Designing a minibinder for a Sce7726 family protein

Our target is a Sce7726 family protein from Vibrionaceae.

Here is its sequence: MLNDKKIRDALIKRLLNKKLSRNNIFEEIAVKRGLGIADVVANFQTPHCYEIKSDVDSLTRLKNQSEFFSDAFKKITLITTKKHLIKAELIIPVWWGIIIAEEKREKVILKSYRKSGLNPKNTTTDLLSMLWNNELKSALFSLDVNFKSSDNRALLVEKLASSTSQKNAEKIFVKTMSERQKT

And here is the starting minibinder: MSDGEMMSEEKQEAIFQEFEKRLAPTADRAERSLNKAIDAGDPGPLAYIERFEEKYSALSDDMERFYDGDGTLAMARKVDAAFDELKAAIN

In silico complex, binder last:
């Protein structure tokens, strides 16, 4: 029976085979100040959130998770099993991708069922809200945007989000997050 | 300007933002149509999802191609056509 760890390990191997640096793969990332925890975030040019629902998981939280993750990411893929496919497909937004995980001869096979489309929402604010205060200030400084050292987190995020496009916000996020994992 | 000529980065960005704005009502309409079909006990909601998501994925790919380096008027027209195809698929 497929569990979360087997599927996660297979996903990370697949991402590395697509030439993504391990420094750009993040696990257990808090979204919306912890209302959701993303299983894996892959920082390609457009950050890609992956959520895993293995054979042993229930889909009870999937609707709420889909809302939290959809506020923050332009690309999202559910990785699940044949057991869950029909019900999950009716729960998640139609633009989410789906990968089906199967175990054959103790190997995990990941088969793309559909690709993620682009999230129709602007996600700039909630994406940037995952950055730390010093990272937000550093990004604002780099854009030559004024801020006060006393500005609270919400104001720093608002200033940064209003000063950048969705695509540039993604570049800032990818660069900043990769620096967290530098050795 | 010829259809194959690159537009300025400023114009490309403005056009892409307009494409993003058009996505939201299209996605909302599709979700409402799906929910209506489910509530009515329609026997084919997954077939509807499959047809819609196929066209939505193609539109998304064209939008990404436009942004990632094919910022021409020809590519913008291709994105416009993909929006029309998606609208047709959800009616």

Nothing here has been measured at the bench; the structures and all changes in binding are computed predictions.

We begin with Glu64→His and Tyr67→Asp, on the binder's second helix. Glu64 forms a salt bridge with the target's Lys75 and rests against its Leu118, while Tyr67 lies against target Lys167. Predicted affinity is far lower, with no reliable bound arrangement. Losing the charge pair may contribute. The starting design stays the parent, the best so far, from which each new design is made and against which it is judged.

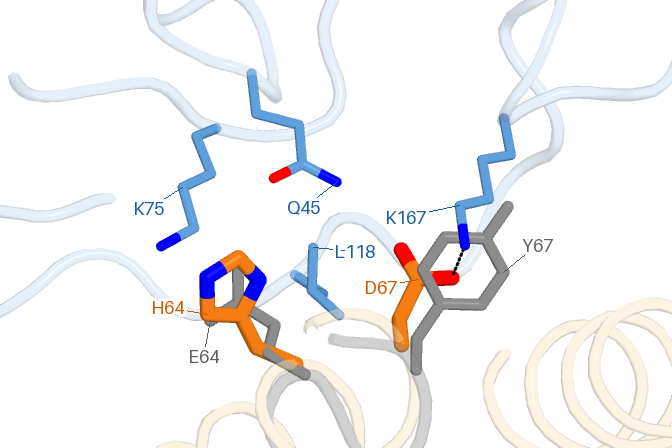
Glu64→His and Tyr67→Asp near target Lys75, Leu118 and Lys167, with old side chains gray, new ones orange and target residues blue. Each close-up shows one of several predicted models, with close polar atoms joined by dashes; the description keeps to bonds found in a majority of the models.

Next come Leu23→Val, on the first helix, and Ser60→Met, on the second. Leu23 touches target Pro120; Ser60 nestles against target Gly117 and Leu118, hydrogen bonding to the latter's backbone. This design has much lower predicted affinity and cannot be placed with confidence. Methionine is probably too large to sit so near the target's backbone, though shortening Leu23 could also matter.

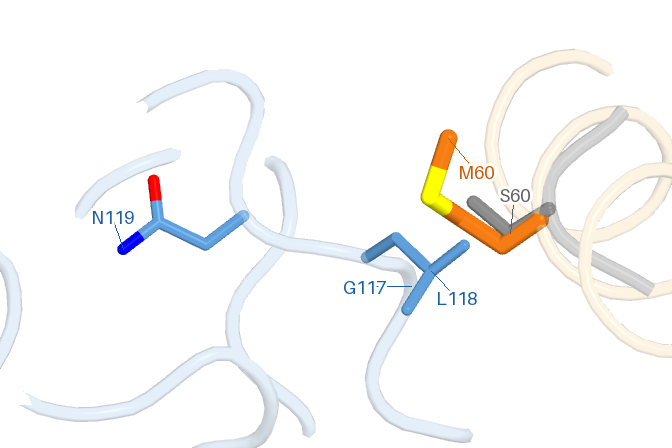
Ser60→Met, overlaid on the parent's pose, beside target Gly117, Leu118 and Asn119.

Now take Leu46→Ile with Glu64→Lys. Leu46, on the second helix, leans on target Glu89, and Glu64, you recall, pairs with target Lys75. Predicted affinity comes out far lower. There is no trustworthy complex to inspect, but facing one lysine with another plausibly turns attraction into repulsion.

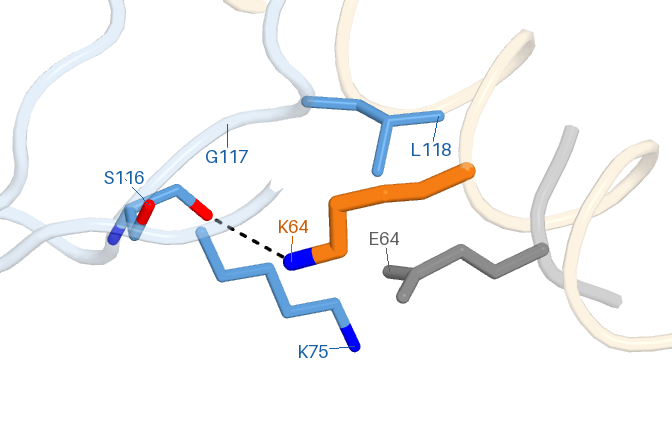
Glu64→Lys near target Lys75 and Leu118.

What about Glu31→Asp with Tyr56→Ala? Glu31, on the first helix, only grazes target Pro93 and Val94. Tyr56, on the second, covers the target's Trp95 and Gly117 and hydrogen bonds to its Leu118 backbone. We get much lower predicted affinity and an uncertain placement. The likelier cause is alanine, which gives up both ring and hydroxyl.

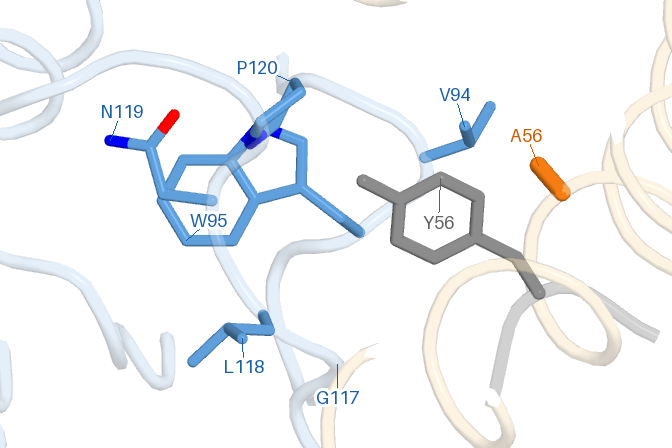
Tyr56→Ala facing target Trp95, Gly117 and Leu118.

Consider Glu20→Arg, on the first helix, where the glutamate has a salt bridge with target Lys74. Predicted affinity is far higher, and this becomes the parent. Arginine lies along the target loop of Pro120, Lys121 and Asn122, hydrogen bonding to the Pro120 backbone. The binder's Glu13, Phe16 and Gln17 gain contacts, while its Ala27, Leu46 and Ile49 lose some. A long hydrogen bond donor apparently suits this loop better than an acid.

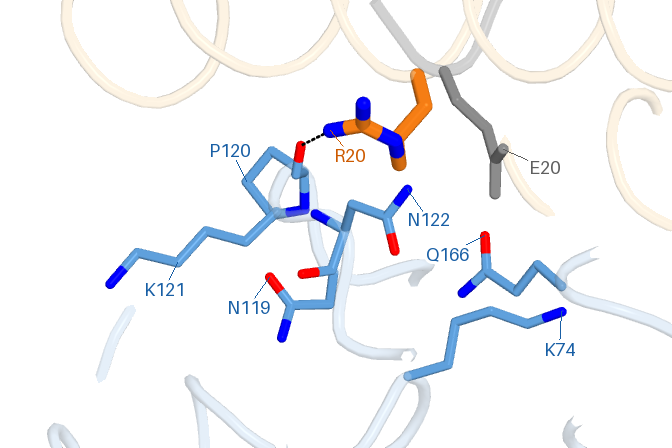
Glu20→Arg among target Lys74, Pro120, Lys121 and Asn122.

One turn along is Ala24→Glu, at an alanine that just brushes target Pro120. The result is far lower predicted affinity. Glutamate makes hardly any contact either, and the binder's Glu53 loses a salt bridge with target Arg114 while moving away from target Glu89. These contacts don't readily explain so large a drop.

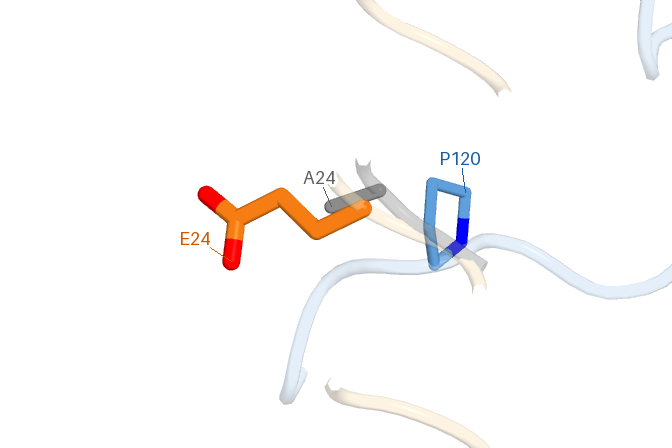
Ala24→Glu beside target Pro120.

On the second helix we have Ser57→Asp and Ser60→Ile. Ser57 scarcely reaches target Lys115, whereas Ser60 sits snugly against target Gly117 and Leu118. Predicted affinity ends up much lower, without a dependable pose. Isoleucine, like methionine, adds bulk and lacks a hydroxyl, so crowding at position 60 is a reasonable suspicion.

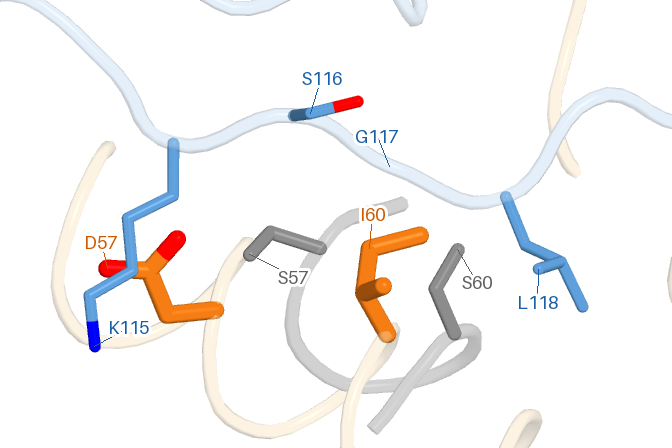
Ser57→Asp and Ser60→Ile along target Lys115 through Leu118.

The next design combines Glu31→Gln and Glu53→His. In this parent Glu31 has no lasting contact; Glu53, on the second helix, pairs with target Arg114 but also sits near the negative target Glu89. Predicted affinity is higher, so both mutations carry forward. Gln31 hydrogen bonds to the backbone of target Val94. His53 fits against target Trp95, Arg114 and Lys115, bonding to the Lys115 backbone, and binder Leu46 now meets target Ile86 and Glu89. New backbone bonds and less repulsion may both help, but we cannot divide the credit.

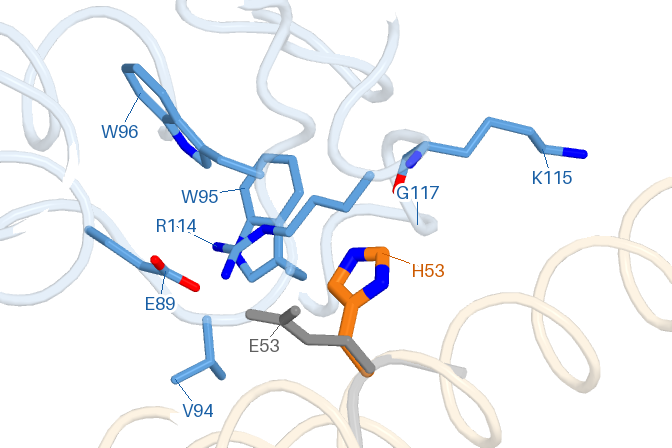
Glu53→His among target Glu89, Trp95, Arg114 and Lys115.

Leu34→Ile and Pro45→Val lie on the first and second helices, respectively. Leu34 skims target Leu90 and Val94, and Pro45 has no consistent partner. Together they give higher predicted affinity and a new parent. Ile34 settles against target Val94 and Val45 against target Leu90. Better coverage of this hydrophobic patch seems to outweigh a lost hydrogen bond from binder Asp68 to target Gln45, and the approach of binder Glu50 to target Glu89.

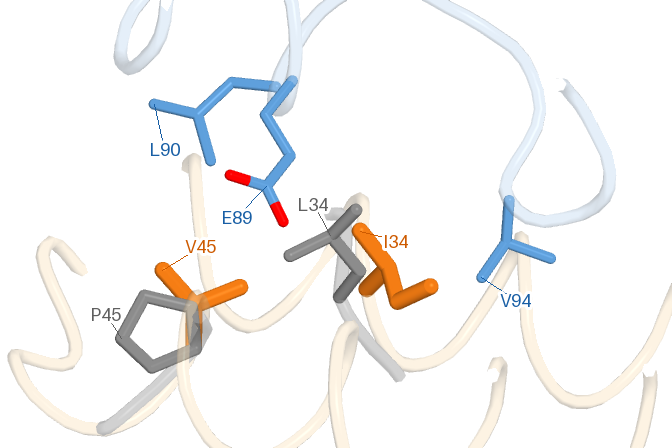
Leu34→Ile and Pro45→Val near target Glu89, Leu90 and Val94.

Early in the first helix, Gln12→Val replaces a residue in glancing contact with target Lys167. Predicted affinity is about the same, and we keep the parent. Valine finds no regular partner, suggesting this position is peripheral.

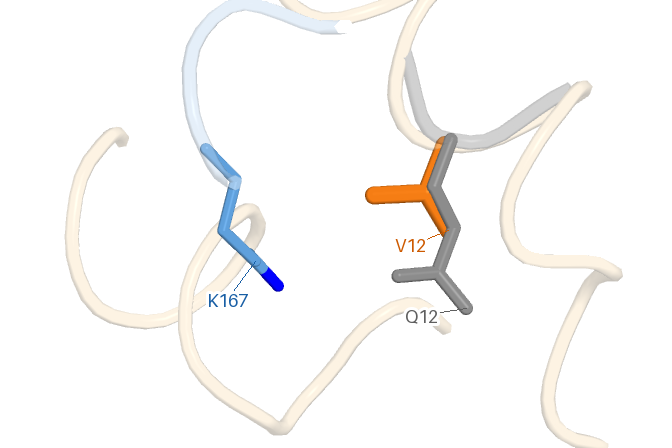
Gln12→Val beside target Lys167.

Now try Ile49→Met and His53→Trp. Ile49, on the second helix, touches target Glu89. In this parent His53 bonds to the backbones of target Val94 and Lys115 and rests on target Trp95 and Arg114. The pair lowers predicted affinity. Met49 keeps its contact, and Trp53 lies against target Arg114 and Lys115, but both hydrogen bonds disappear, along with some packing by binder Ile34, Val45 and Leu46. Perhaps the larger ring pushes the surfaces apart.

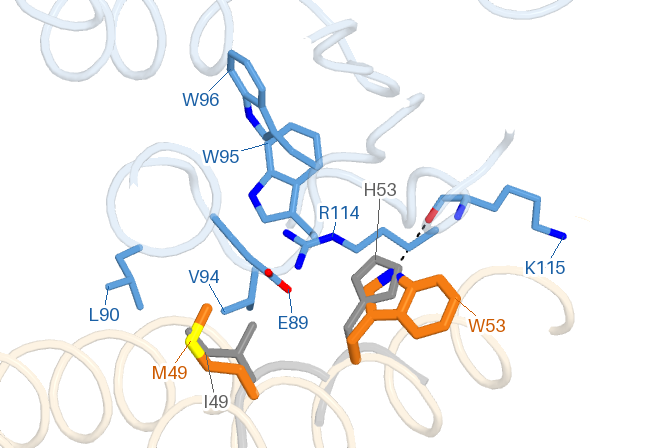
Ile49→Met and His53→Trp near target Glu89, Val94, Trp95 and Arg114.

Arg20→Lys and Glu64→Asp each preserve a charge. Arg20 now hydrogen bonds with target Pro120, Asn122 and Gln166, and Glu64 still meets target Lys75 and Leu118. Predicted affinity hardly moves, so the parent stands. Lys20 touches target Pro120 and bonds to target Asn122, while Asp64 retains both of glutamate's contacts. Shorter side chains seem acceptable when the chemistry is preserved.

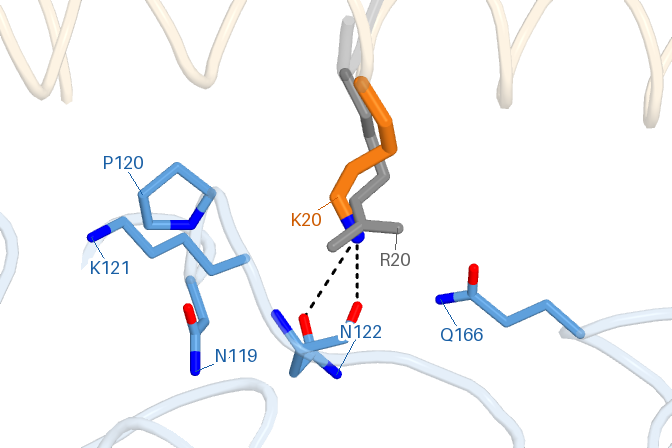
Arg20→Lys near target Pro120, Asn122 and Gln166.

We turn to Gln31→Glu and Ser60→Tyr, at residues that hydrogen bond to the target backbone at Val94 and Leu118, respectively. Here predicted affinity is far lower, and no convincing complex emerges. Glutamate cannot donate glutamine's hydrogen bond, and tyrosine probably overfills serine's space. Every larger residue at position 60 has fared badly, though always alongside another mutation.

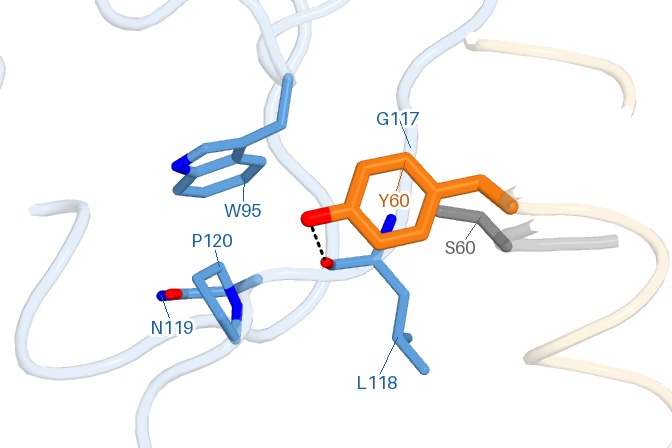
Ser60→Tyr facing target Trp95, Gly117 and Leu118.

Asp28→Tyr and Ile38→Val are both on the first helix. Asp28 makes a salt bridge with target Lys121, and Ile38 contacts target Leu90. With predicted affinity essentially unchanged, neither is kept. Val38 still reaches that leucine, while Tyr28 holds no steady contact, so this salt bridge looks dispensable.

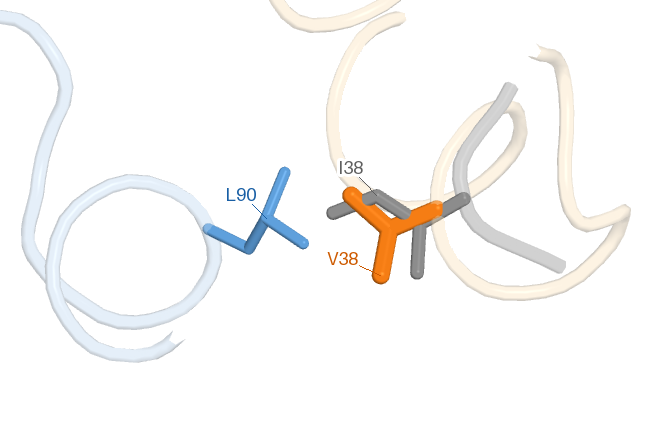
Ile38→Val beside target Leu90.

On the same helix, take Glu13→Gln with Gln31→Tyr. Glu13 touches the target's Ser165 and bonds to its Gln166 backbone; Gln31 bonds to its Val94 backbone. Much lower predicted affinity follows. Gln13 keeps only the serine contact, Tyr31 bonds to target Lys63 instead, and binder Arg20 trades its bonds to target Pro120 and Asn122 for one to the target's Lys121 backbone. The bulky tyrosine may be displacing the helix.

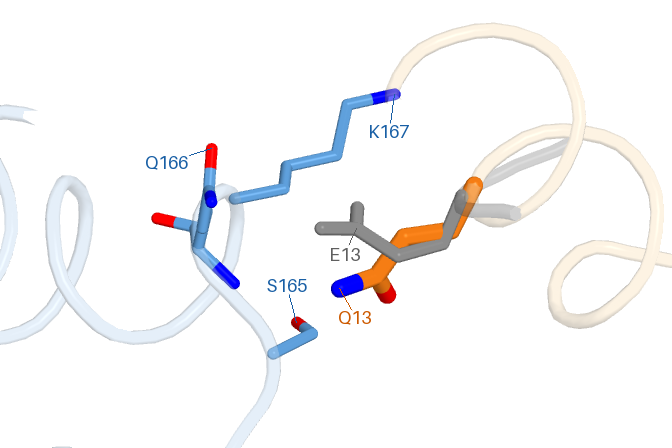
Glu13→Gln near target Ser165, Gln166 and Lys167.

Here is Arg20→Lys alone, replacing the arginine that bonds to target Pro120, Asn122 and Gln166. Predicted affinity stays level, and the parent remains. Lysine again rests on the proline and bonds to the asparagine, which suggests that either long, positive side chain can serve this loop.

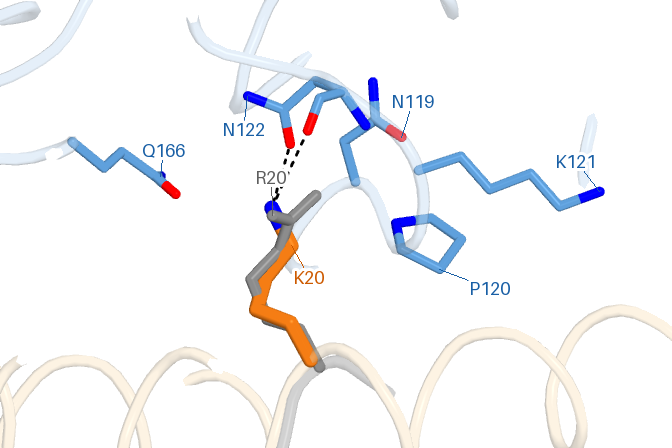
Arg20→Lys alongside target Asn119 through Asn122, and Gln166.

Next are Ala24→Phe and His53→Asp. Ala24 now touches target Lys121, while His53 bridges the backbones of target Val94 and Lys115. This design is lower in predicted affinity. Phe24 contacts target Pro120 and Lys121, but Asp53 retains only target Arg114, and binder Arg20 loses bonds to target Asn122 and Gln166. The lost hydrogen bonds at either site could be responsible.

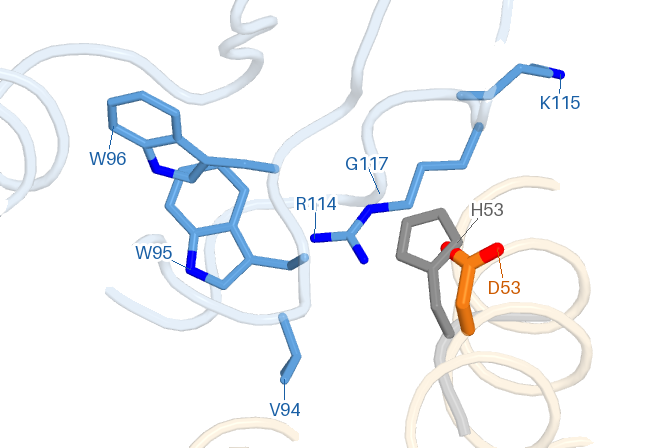
His53→Asp among target Val94, Trp95, Arg114 and Lys115.

Then we have Glu13→Ser and Tyr67→Asp. Glu13 engages target Ser165 and Gln166, and Tyr67 both lies against and hydrogen bonds to target Lys167. We see little change in predicted affinity, and the parent is retained. Ser13 loses steady contact, while Asp67 keeps a bond to that lysine through its own backbone. Since Asp67 is tolerated here, Glu64→His looks the likelier culprit in our first design, although the parent differed.

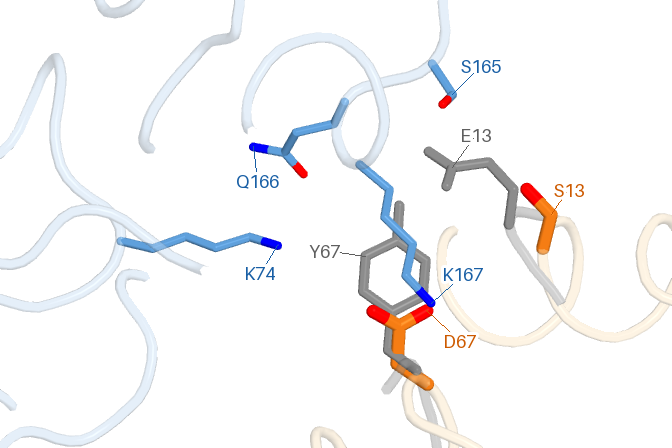
Glu13→Ser and Tyr67→Asp near target Lys74, Ser165, Gln166 and Lys167.

The best design overall carries Glu20→Arg, Glu31→Gln, Leu34→Ile, Pro45→Val and Glu53→His. Its predicted affinity is far higher than the starting design's, and its interface is modelled with confidence.

Its sequence is: MSDGEMMSEEKQEAIFQEFRKRLAPTADRAQRSINKAIDAGDPGVLAYIERFHEKYSALSDDMERFYDGDGTLAMARKVDAAFDELKAAIN

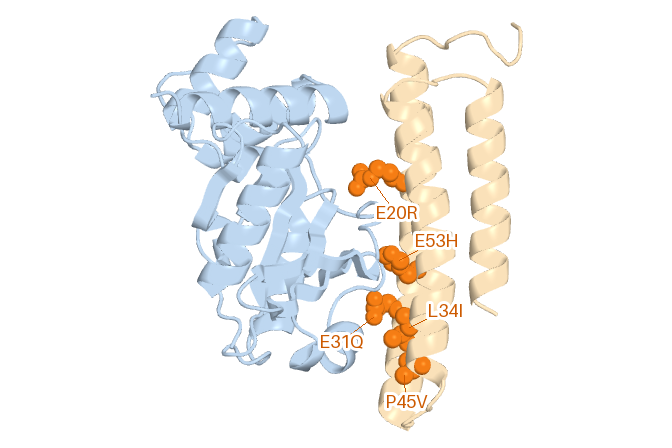
The whole complex, with the target pale blue, the binder pale orange and side chains that differ from the start as orange spheres.

So what does this target want? The predictions favor a binder that hydrogen bonds to the backbone of its loops: arginine or lysine at 20 for the target loop from Pro120 to Asn122, glutamine at 31 for target Val94, and histidine at 53 for target Val94 and Lys115. Around target Leu118, they favor keeping the binder's aromatic Tyr56 and small Ser60, with an acid at 64 facing target Lys75. Branched hydrophobic residues at binder positions 34, 38 and 45 suit the target's Leu90 and Val94.

They disfavor glutamate at binder positions 20 and 24 and, on the less certain evidence of paired mutations, bulk at 60, alanine at 56, loss of the acid at 64, tyrosine at 31, and an acid or tryptophan at 53. Binder positions 12, 28 and 67 appear to leave you more freedom.